# Replacements in an antibody Fv directed at a DUF424 domain-containing protein

The target is a DUF424 domain-containing protein from Sulfolobaceae.

Target sequence: MKVSLNIIRREGYVFVNICEPELIGKTFKEGEVNLVINKEFYEGQEVSLDYAFSLLDEANVVSIVGNKIIEEAVKRGFLKEEGVISIQGVKFAQIYNM

Starting Fv, with the heavy and light chains each numbered sequentially: VH: QVQLQESGPGLVKPSETLSLTCTVSGFSDSILIIHWVRQAPGKGLEWLGVIILGGSTDYNTPFTSRLTISVDTSKNQFSLKLSSVTAADTAVYYCARERLIYFEHWGQGTLVTVSS VL: EIVLTQSPDFQSVTPKEKVTITCRASQSLNNKLHWYQQKPDQSPKLLIKHASTLHSGIPSRFSGSGSGTDFTLTINSLEAEDAATYYCQQFYNETATFGQGTKLEIK

Modelled complex:
């Protein structure tokens, strides 16, 4: 599967943002929690899932949006299910390698 | 396996524009972020600038008035143009592919000599 | 601009010696400092990424250490093929810089 990969470099920190492309630009709200998938943060180049996963331990912060991506990340042991947030059925998680 | 190959004329006259192409192959379903780096004979590495496949660029400050980096996305070809060249621009020119803030793959380099 | 200063500029070395090269940054890089080897008439080759992570296919005699502003590349038990110029590199806010280089020659 293809995913959107955006890399942001700010003041010595590397952010890797991985998103299912169809979710970019959408907002999901549940109670007081908002998940905003803004283009500046998430829109990037489409890459393979395997390539995106090869970057997970090299970035300072990884943000992942999308049920298929997160399900596979949990299956491969990159994420624990307990660390996954779901908002209107859309899964989101972060990895910190500070 | 990712491969990069620089091409262009080996000789350029002073005051003319140096024009090079970097052709990238062997990249399937991975990000392309291409840097240009040069090395004058007997000197160290000098970073020139970067482009991502979507066309966003950043240039090393001394070159901002003379340097243009561009991409033809239909051919995965990256171009460097350096205007108003002098003998100081004689160097081996490399393209390099960034993974995450480091250069994992490098082309062979191409020597450009600026001479009358 | 972030300036990277390497030391020494040149070193004559004997096979089997332990060799250290330093790179000092003008501001903190955390661990985002990378090392390259360039042999004569060749393109640079990535050795170490993120200060201490050995790149795939690089011999284990190479190692990197440091964080912040002070970084070290170490060659444990130098081999003749390690005669080359070594560069440190950083990439901050979309701009990159290289150290001036350290040339190792075999005695």

Nothing here is measured in the laboratory: all structures are computed, and each effect is judged from the predicted interface.

## Design 1

With tyrosine in place of heavy Ile31 and phenylalanine in place of heavy Leu100, the binder's hold on the target is predicted to loosen greatly. In the starting design, which remains the incumbent, Ile31 lies against target Leu5, Ile7, Gln45 and Tyr51, and Leu100 against target Ile7, Val14, Val16, Leu55 and Glu58. The variant cannot be placed reliably on the target. Aromatic rings may be too bulky for this largely hydrophobic surface, but neither replacement can be blamed individually.

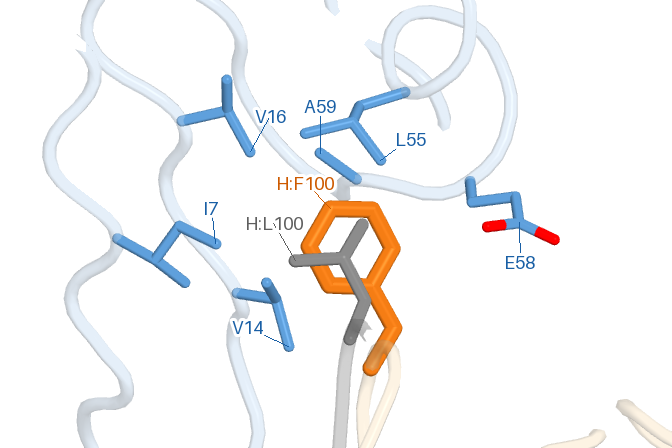
Phenylalanine (new side chain, orange) in place of heavy Leu100 (old side chain, gray), with target Ile7, Val14, Val16, Leu55, Glu58 and Ala59 (blue). Throughout, dashed lines are the polar contacts of just the one model drawn; the text follows the consensus of the predictions, so the two can differ.

## Design 2

Asparagine in place of light Lys32 appears inconsequential for predicted binding. The lysine hydrogen-bonds to the backbone of target Glu58, whereas the shorter asparagine bonds to that of target Gly12. One polar contact seems to stand in for the other, and the incumbent keeps its lysine.

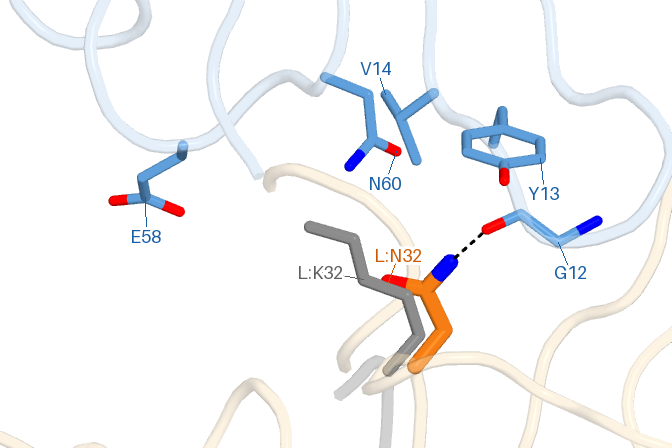
Asparagine in place of light Lys32, with target Gly12, Tyr13, Val14, Glu58 and Asn60.

## Design 3

Glutamate in place of heavy Ser30 and glycine in place of heavy Leu53 together make the Fv a better predicted binder. Glu30 keeps the serine's contact with target Tyr51 and adds a hydrogen bond from its backbone to target Gln45. Gly53 only grazes that glutamine, where the leucine rested against it. Elsewhere, light Lys49 gains a salt bridge to target Glu58 and light Glu94 settles against target Arg9, while heavy Ile31 leaves target Ile7.

Removing the leucine may give target Gln45 room to meet the first heavy loop, although the two contributions are not separated. This design becomes the incumbent, and both replacements are carried forward.

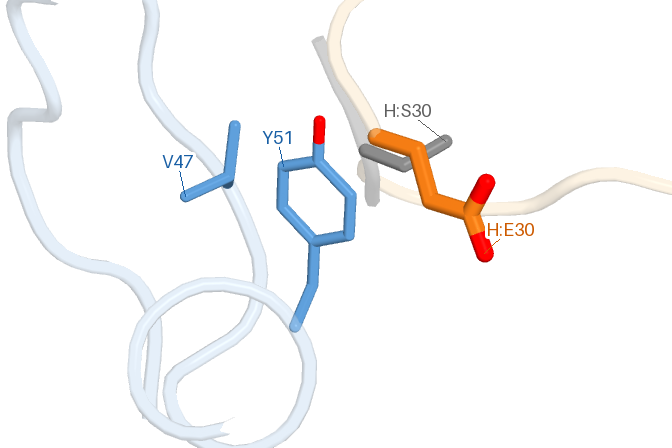
Glutamate in place of heavy Ser30, with target Val47 and Tyr51.

## Design 4

With glycine in place of heavy Asp29, the target is expected to be bound less well than by the incumbent. The aspartate forms a salt bridge with target Lys2 and lies against target Val47 and Ser48. Glycine preserves only the main-chain hydrogen bond to Ser48, and the salt bridge from light Lys49 to target Glu58 also disappears. Lost side-chain contact and a more flexible loop are both plausible causes. Asp29 stays.

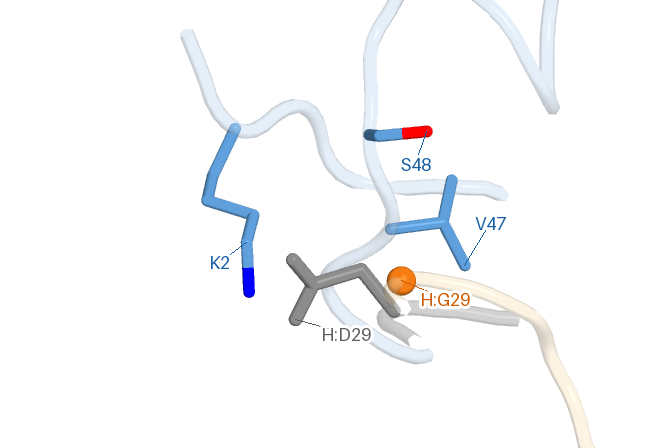
Glycine in place of heavy Asp29, with target Lys2, Val47 and Ser48.

## Design 5

Relative to the incumbent, glycine in place of heavy Asp29 with asparagine in place of heavy Gly54 seems to disfavor formation of the modelled complex. Position 29 again loses its salt bridge to target Lys2 and keeps just the backbone bond to target Ser48. Asn54 merely brushes target Gln45 and offers no evident compensation. Neither replacement is kept.

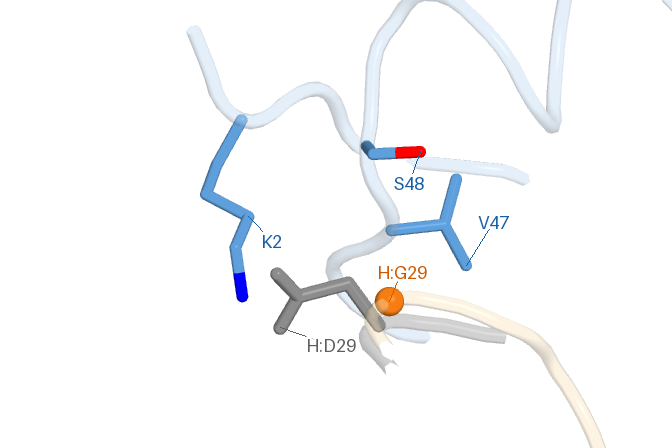
Glycine in place of heavy Asp29, beside target Lys2, Val47 and Ser48.

## Design 6

With glycine in place of heavy Glu30, the binder's hold is predicted to stay about the same. Gly30 gives up the bond to target Gln45 and only skims target Tyr51, which gains a hydrogen bond from heavy Arg97. Heavy Asp29 loses its salt bridge to target Lys2 but forms different hydrogen bonds with target Ser48. The loop apparently can compensate, so neither the glutamate side chain nor that salt bridge looks indispensable. The incumbent retains Glu30.

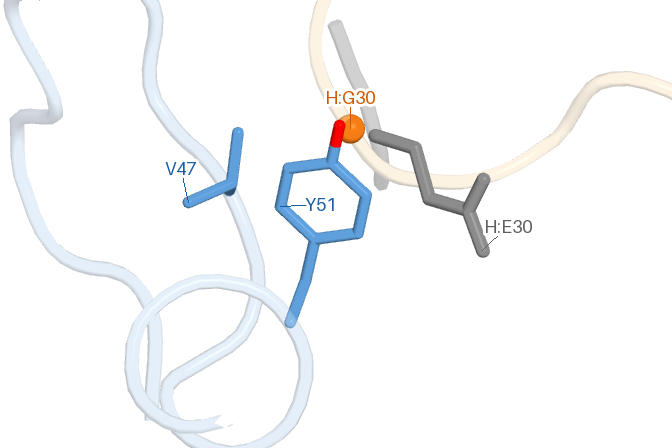
Glycine in place of heavy Glu30, with target Val47 and Tyr51.

## Design 7

Proline in place of heavy Ile31 appears detrimental to predicted binding. It maintains the isoleucine's contacts with target Leu5 and Tyr51 but not Gln45, and the main-chain bond between heavy Asp29 and target Ser48 is lost. Proline restricts the backbone and lacks an amide hydrogen, so it may distort the first heavy loop even while supplying a nonpolar surface. Ile31 stays.

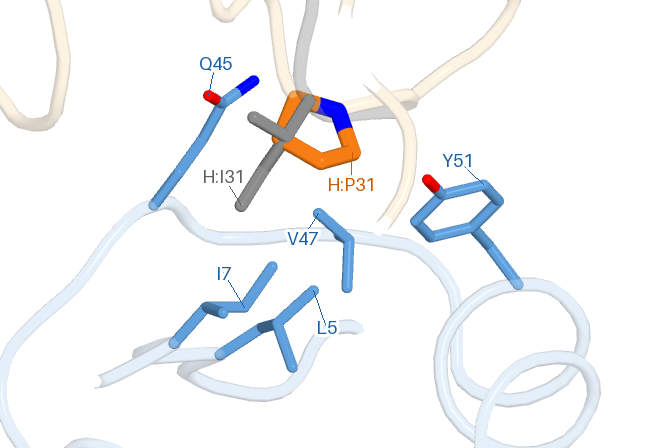
Proline in place of heavy Ile31, with target Leu5, Ile7, Gln45, Val47 and Tyr51.

## Design 8

Serine in place of light Phe91 makes the Fv a poorer predicted binder. The phenyl ring lies against target Arg9, whereas serine makes no lasting target contact, and light Glu94 also stops resting against that arginine. New hydrogen bonds, from the heavy Leu100 backbone to target Arg9 and from light Lys32 to target Asn60, do not make up the difference. The ring's bulk may help organize this region, and it is retained.

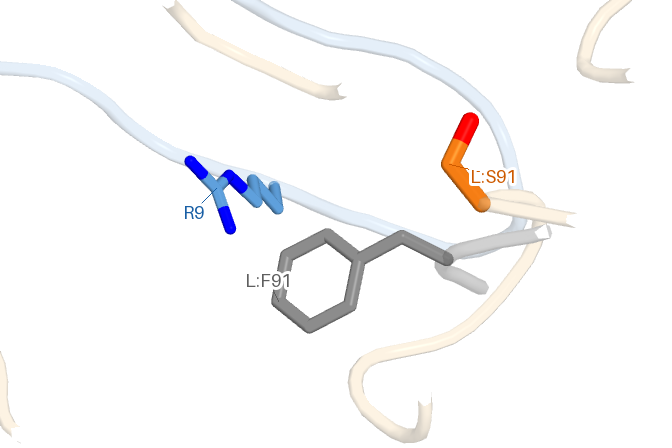
Serine in place of light Phe91, with target Arg9.

## Design 9

With proline in place of heavy Ile31 and leucine in place of light Glu94, the target is expected to be bound less well than by the incumbent. Pro31 touches target Leu5, Gln45, Val47 and Tyr51, yet the main-chain bond between heavy Asp29 and target Ser48 again breaks. Leu94 stays against target Arg9 without the glutamate's salt bridge. Proline alone is unfavorable in design 7 and could account for this result. The pair is not adopted.

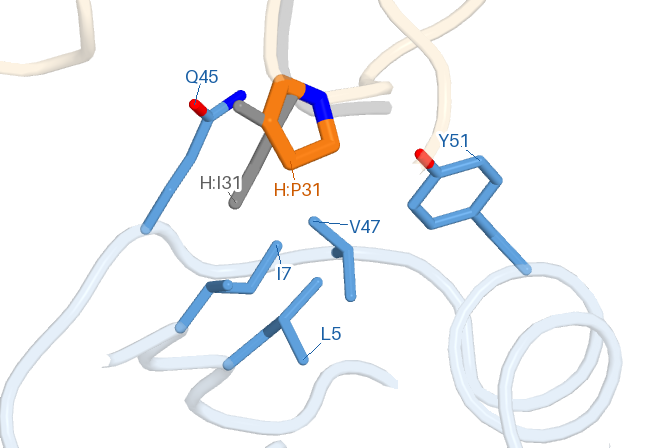
Proline in place of heavy Ile31, among target Leu5, Ile7, Gln45, Val47 and Tyr51.

## Design 10

Relative to the incumbent, proline in place of heavy Ile31 with serine in place of heavy Thr57 seems to disfavor the modelled complex strongly. Pro31 meets target Leu5, Val47 and Tyr51, and heavy Asp29 once more loses its main-chain pairing with target Ser48. Neither residue at position 57, in the second heavy loop, steadily engages the target, so the contacts do not explain the larger penalty. The incumbent stands.

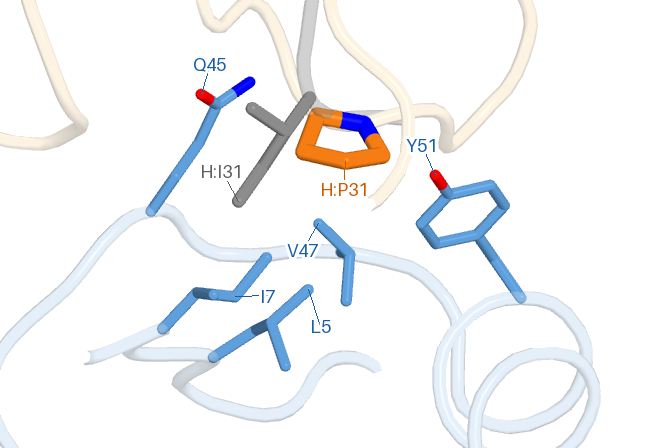
Proline in place of heavy Ile31, beside target Leu5, Ile7, Gln45, Val47 and Tyr51.

## Design 11

With histidine in place of heavy Asp29 and serine in place of light Phe91, the binder's hold is predicted to loosen greatly. His29 touches target Lys2, Val47 and Ser48 and keeps the backbone bond, but lacks the negative charge for a salt bridge. Ser91 again fails to reach target Arg9. The penalty exceeds that of serine alone, suggesting that histidine adds a cost of its own. Both are discarded.

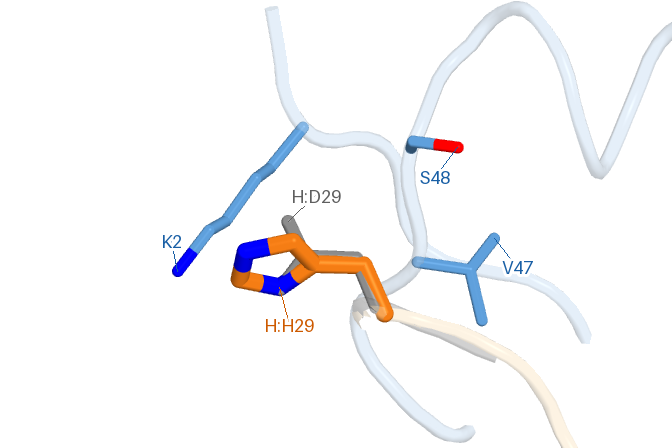
Histidine in place of heavy Asp29, with target Lys2, Val47 and Ser48.

## Design 12

Leucine in place of light Asn30 appears to matter little for predicted binding. Neither side chain holds a steady target contact from this position in the first light loop. Light Asn93 gains a hydrogen bond to the backbone of target Gly12, while heavy Arg99 loses its salt bridge to target Glu58, with no clear net effect. Asn30 stays.

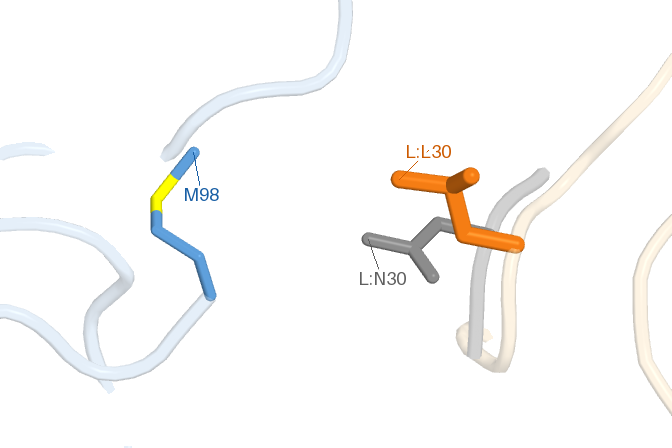
Leucine in place of light Asn30, with target Met98.

## Design 13

Leucine in place of light Glu94, on its own, makes the Fv a better predicted binder. The salt bridge to target Arg9 is lost, but leucine still lies against the arginine, whose aliphatic stem can suit a nonpolar partner. Neighboring light Asn93 now rests against target Arg9, bonds to it through its own backbone, and also bonds to the backbone of target Arg10. Light Phe91 leaves target Arg9, and heavy Arg99 loses its salt bridge to target Glu58.

A closer fit around Asn93 plausibly outweighs these losses, a benefit presumably masked by proline in design 9. This design becomes the incumbent.

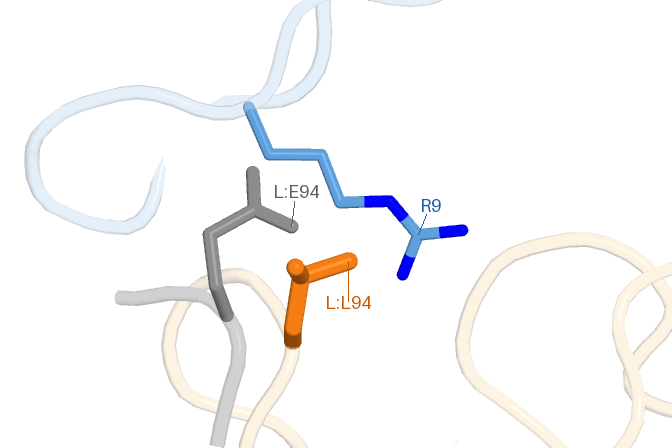
Leucine in place of light Glu94, with target Arg9.

## Design 14

With glycine in place of heavy Asp29 and leucine in place of light Asn30, the target is expected to be bound far less well than by the incumbent. Gly29 forfeits the contacts with target Lys2 and Val47, and heavy Glu30 and Ile31 lose their backbone bonds to target Gln45 and Tyr51, respectively. Light Leu30 still has no stable partner and is neutral in design 12, which points to the glycine. Neither is kept.

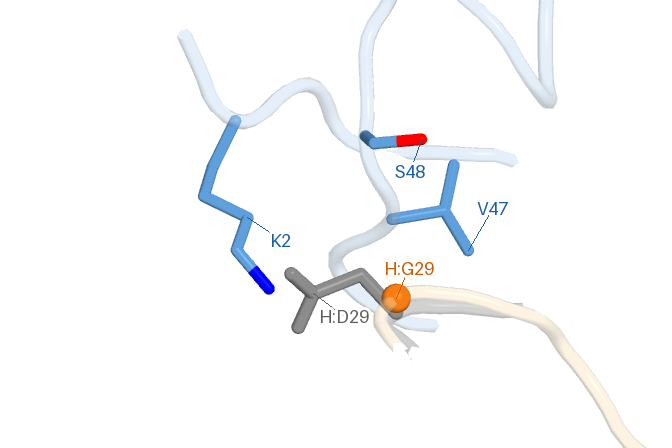
Glycine in place of heavy Asp29, near target Lys2, Val47 and Ser48.

## Design 15

Relative to the incumbent, glycine in place of heavy Asp29 alone seems to disfavor the modelled complex strongly. Only its main-chain bond to target Ser48 survives. Heavy Ile31 loses its backbone bond to target Tyr51, and light Asn93 loses part of its grip on target Arg9 and Arg10. Glycine thus suffices for a penalty like that of design 14, and the distant losses suggest that the aspartate helps position the whole Fv. Asp29 stays.

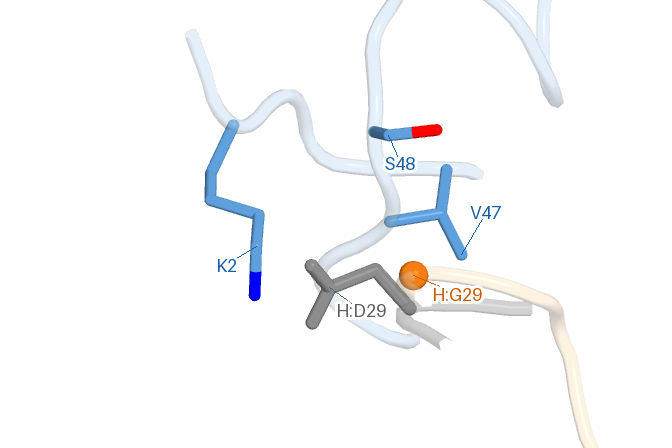
Glycine in place of heavy Asp29, shown with target Lys2, Val47 and Ser48.

## Design 16

With asparagine in place of heavy Gly54, the binder's hold is predicted to loosen. Neither residue contacts the target consistently, so the contacts leave this unexplained. The second heavy loop may prefer a backbone shape that glycine adopts more easily. Gly54 stays.

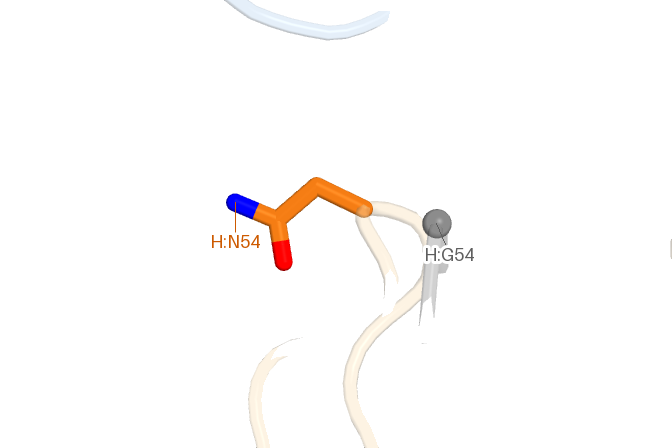
Asparagine in place of heavy Gly54, with no target residue close enough to be drawn.

## Design 17

Serine in place of light Phe91, now alongside Leu94, appears highly detrimental to predicted binding. Here neither residue at position 91 steadily touches the target, yet with serine, light Asn93 loses the contacts with target Arg9 and Arg10 gained in design 13. Heavy Leu100 forms a backbone bond to target Arg9, as in the other Ser91 designs. The ring therefore probably supports the arrangement of the third light and heavy loops, and it is retained.

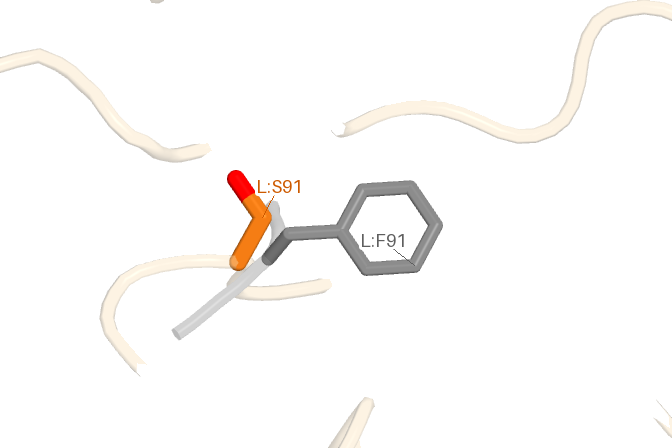
Serine in place of light Phe91, with no target residue close enough to be drawn.

## Final design and preferences of the target

Design 13 is the best overall, carrying heavy Glu30, heavy Gly53 and light Leu94. It is predicted to bind far better than the starting Fv, with moderate confidence in the modelled interface.

Final sequence: VH: QVQLQESGPGLVKPSETLSLTCTVSGFSDEILIIHWVRQAPGKGLEWLGVIIGGGSTDYNTPFTSRLTISVDTSKNQFSLKLSSVTAADTAVYYCARERLIYFEHWGQGTLVTVSS VL: EIVLTQSPDFQSVTPKEKVTITCRASQSLNNKLHWYQQKPDQSPKLLIKHASTLHSGIPSRFSGSGSGTDFTLTINSLEAEDAATYYCQQFYNLTATFGQGTKLEIK

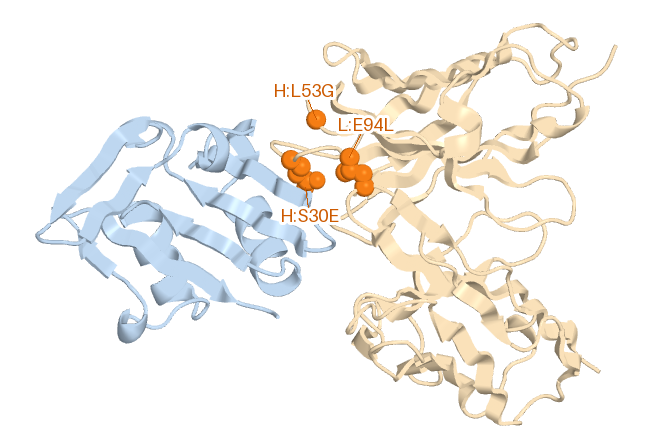
The whole final complex, with the target in pale blue, the binder in pale orange and the side chains that differ from the start as orange spheres.

The predictions favor aliphatic side chains on the target's hydrophobic surface: heavy Ile31 against target Leu5, Val47 and Tyr51, and heavy Leu100 against target Ile7, Val14, Leu55 and Ala59. Polar partners surround this core. Aspartate is preferred at heavy 29, beside target Lys2 and Ser48. Heavy Glu98 pairs with target Arg9, and heavy Tyr102 and light Lys49 engage target Glu58, although these three binder positions are untested.

Along target Arg9 to Gly12, the predictions favor a close fit of the third light loop over an extra salt bridge, with leucine at light 94, hydrogen bonds from light Asn93 and a supporting phenylalanine at light 91. Glycine suits heavy 54, while glycine at heavy 53 is supported only as part of a pair of replacements. Heavy 30, light 30 and light 32 tolerate the alternatives tried.

The predictions disfavor glycine, and probably histidine, at heavy 29, proline at heavy 31, asparagine at heavy 54, serine at light 91, and aromatic rings introduced together at heavy 31 and 100.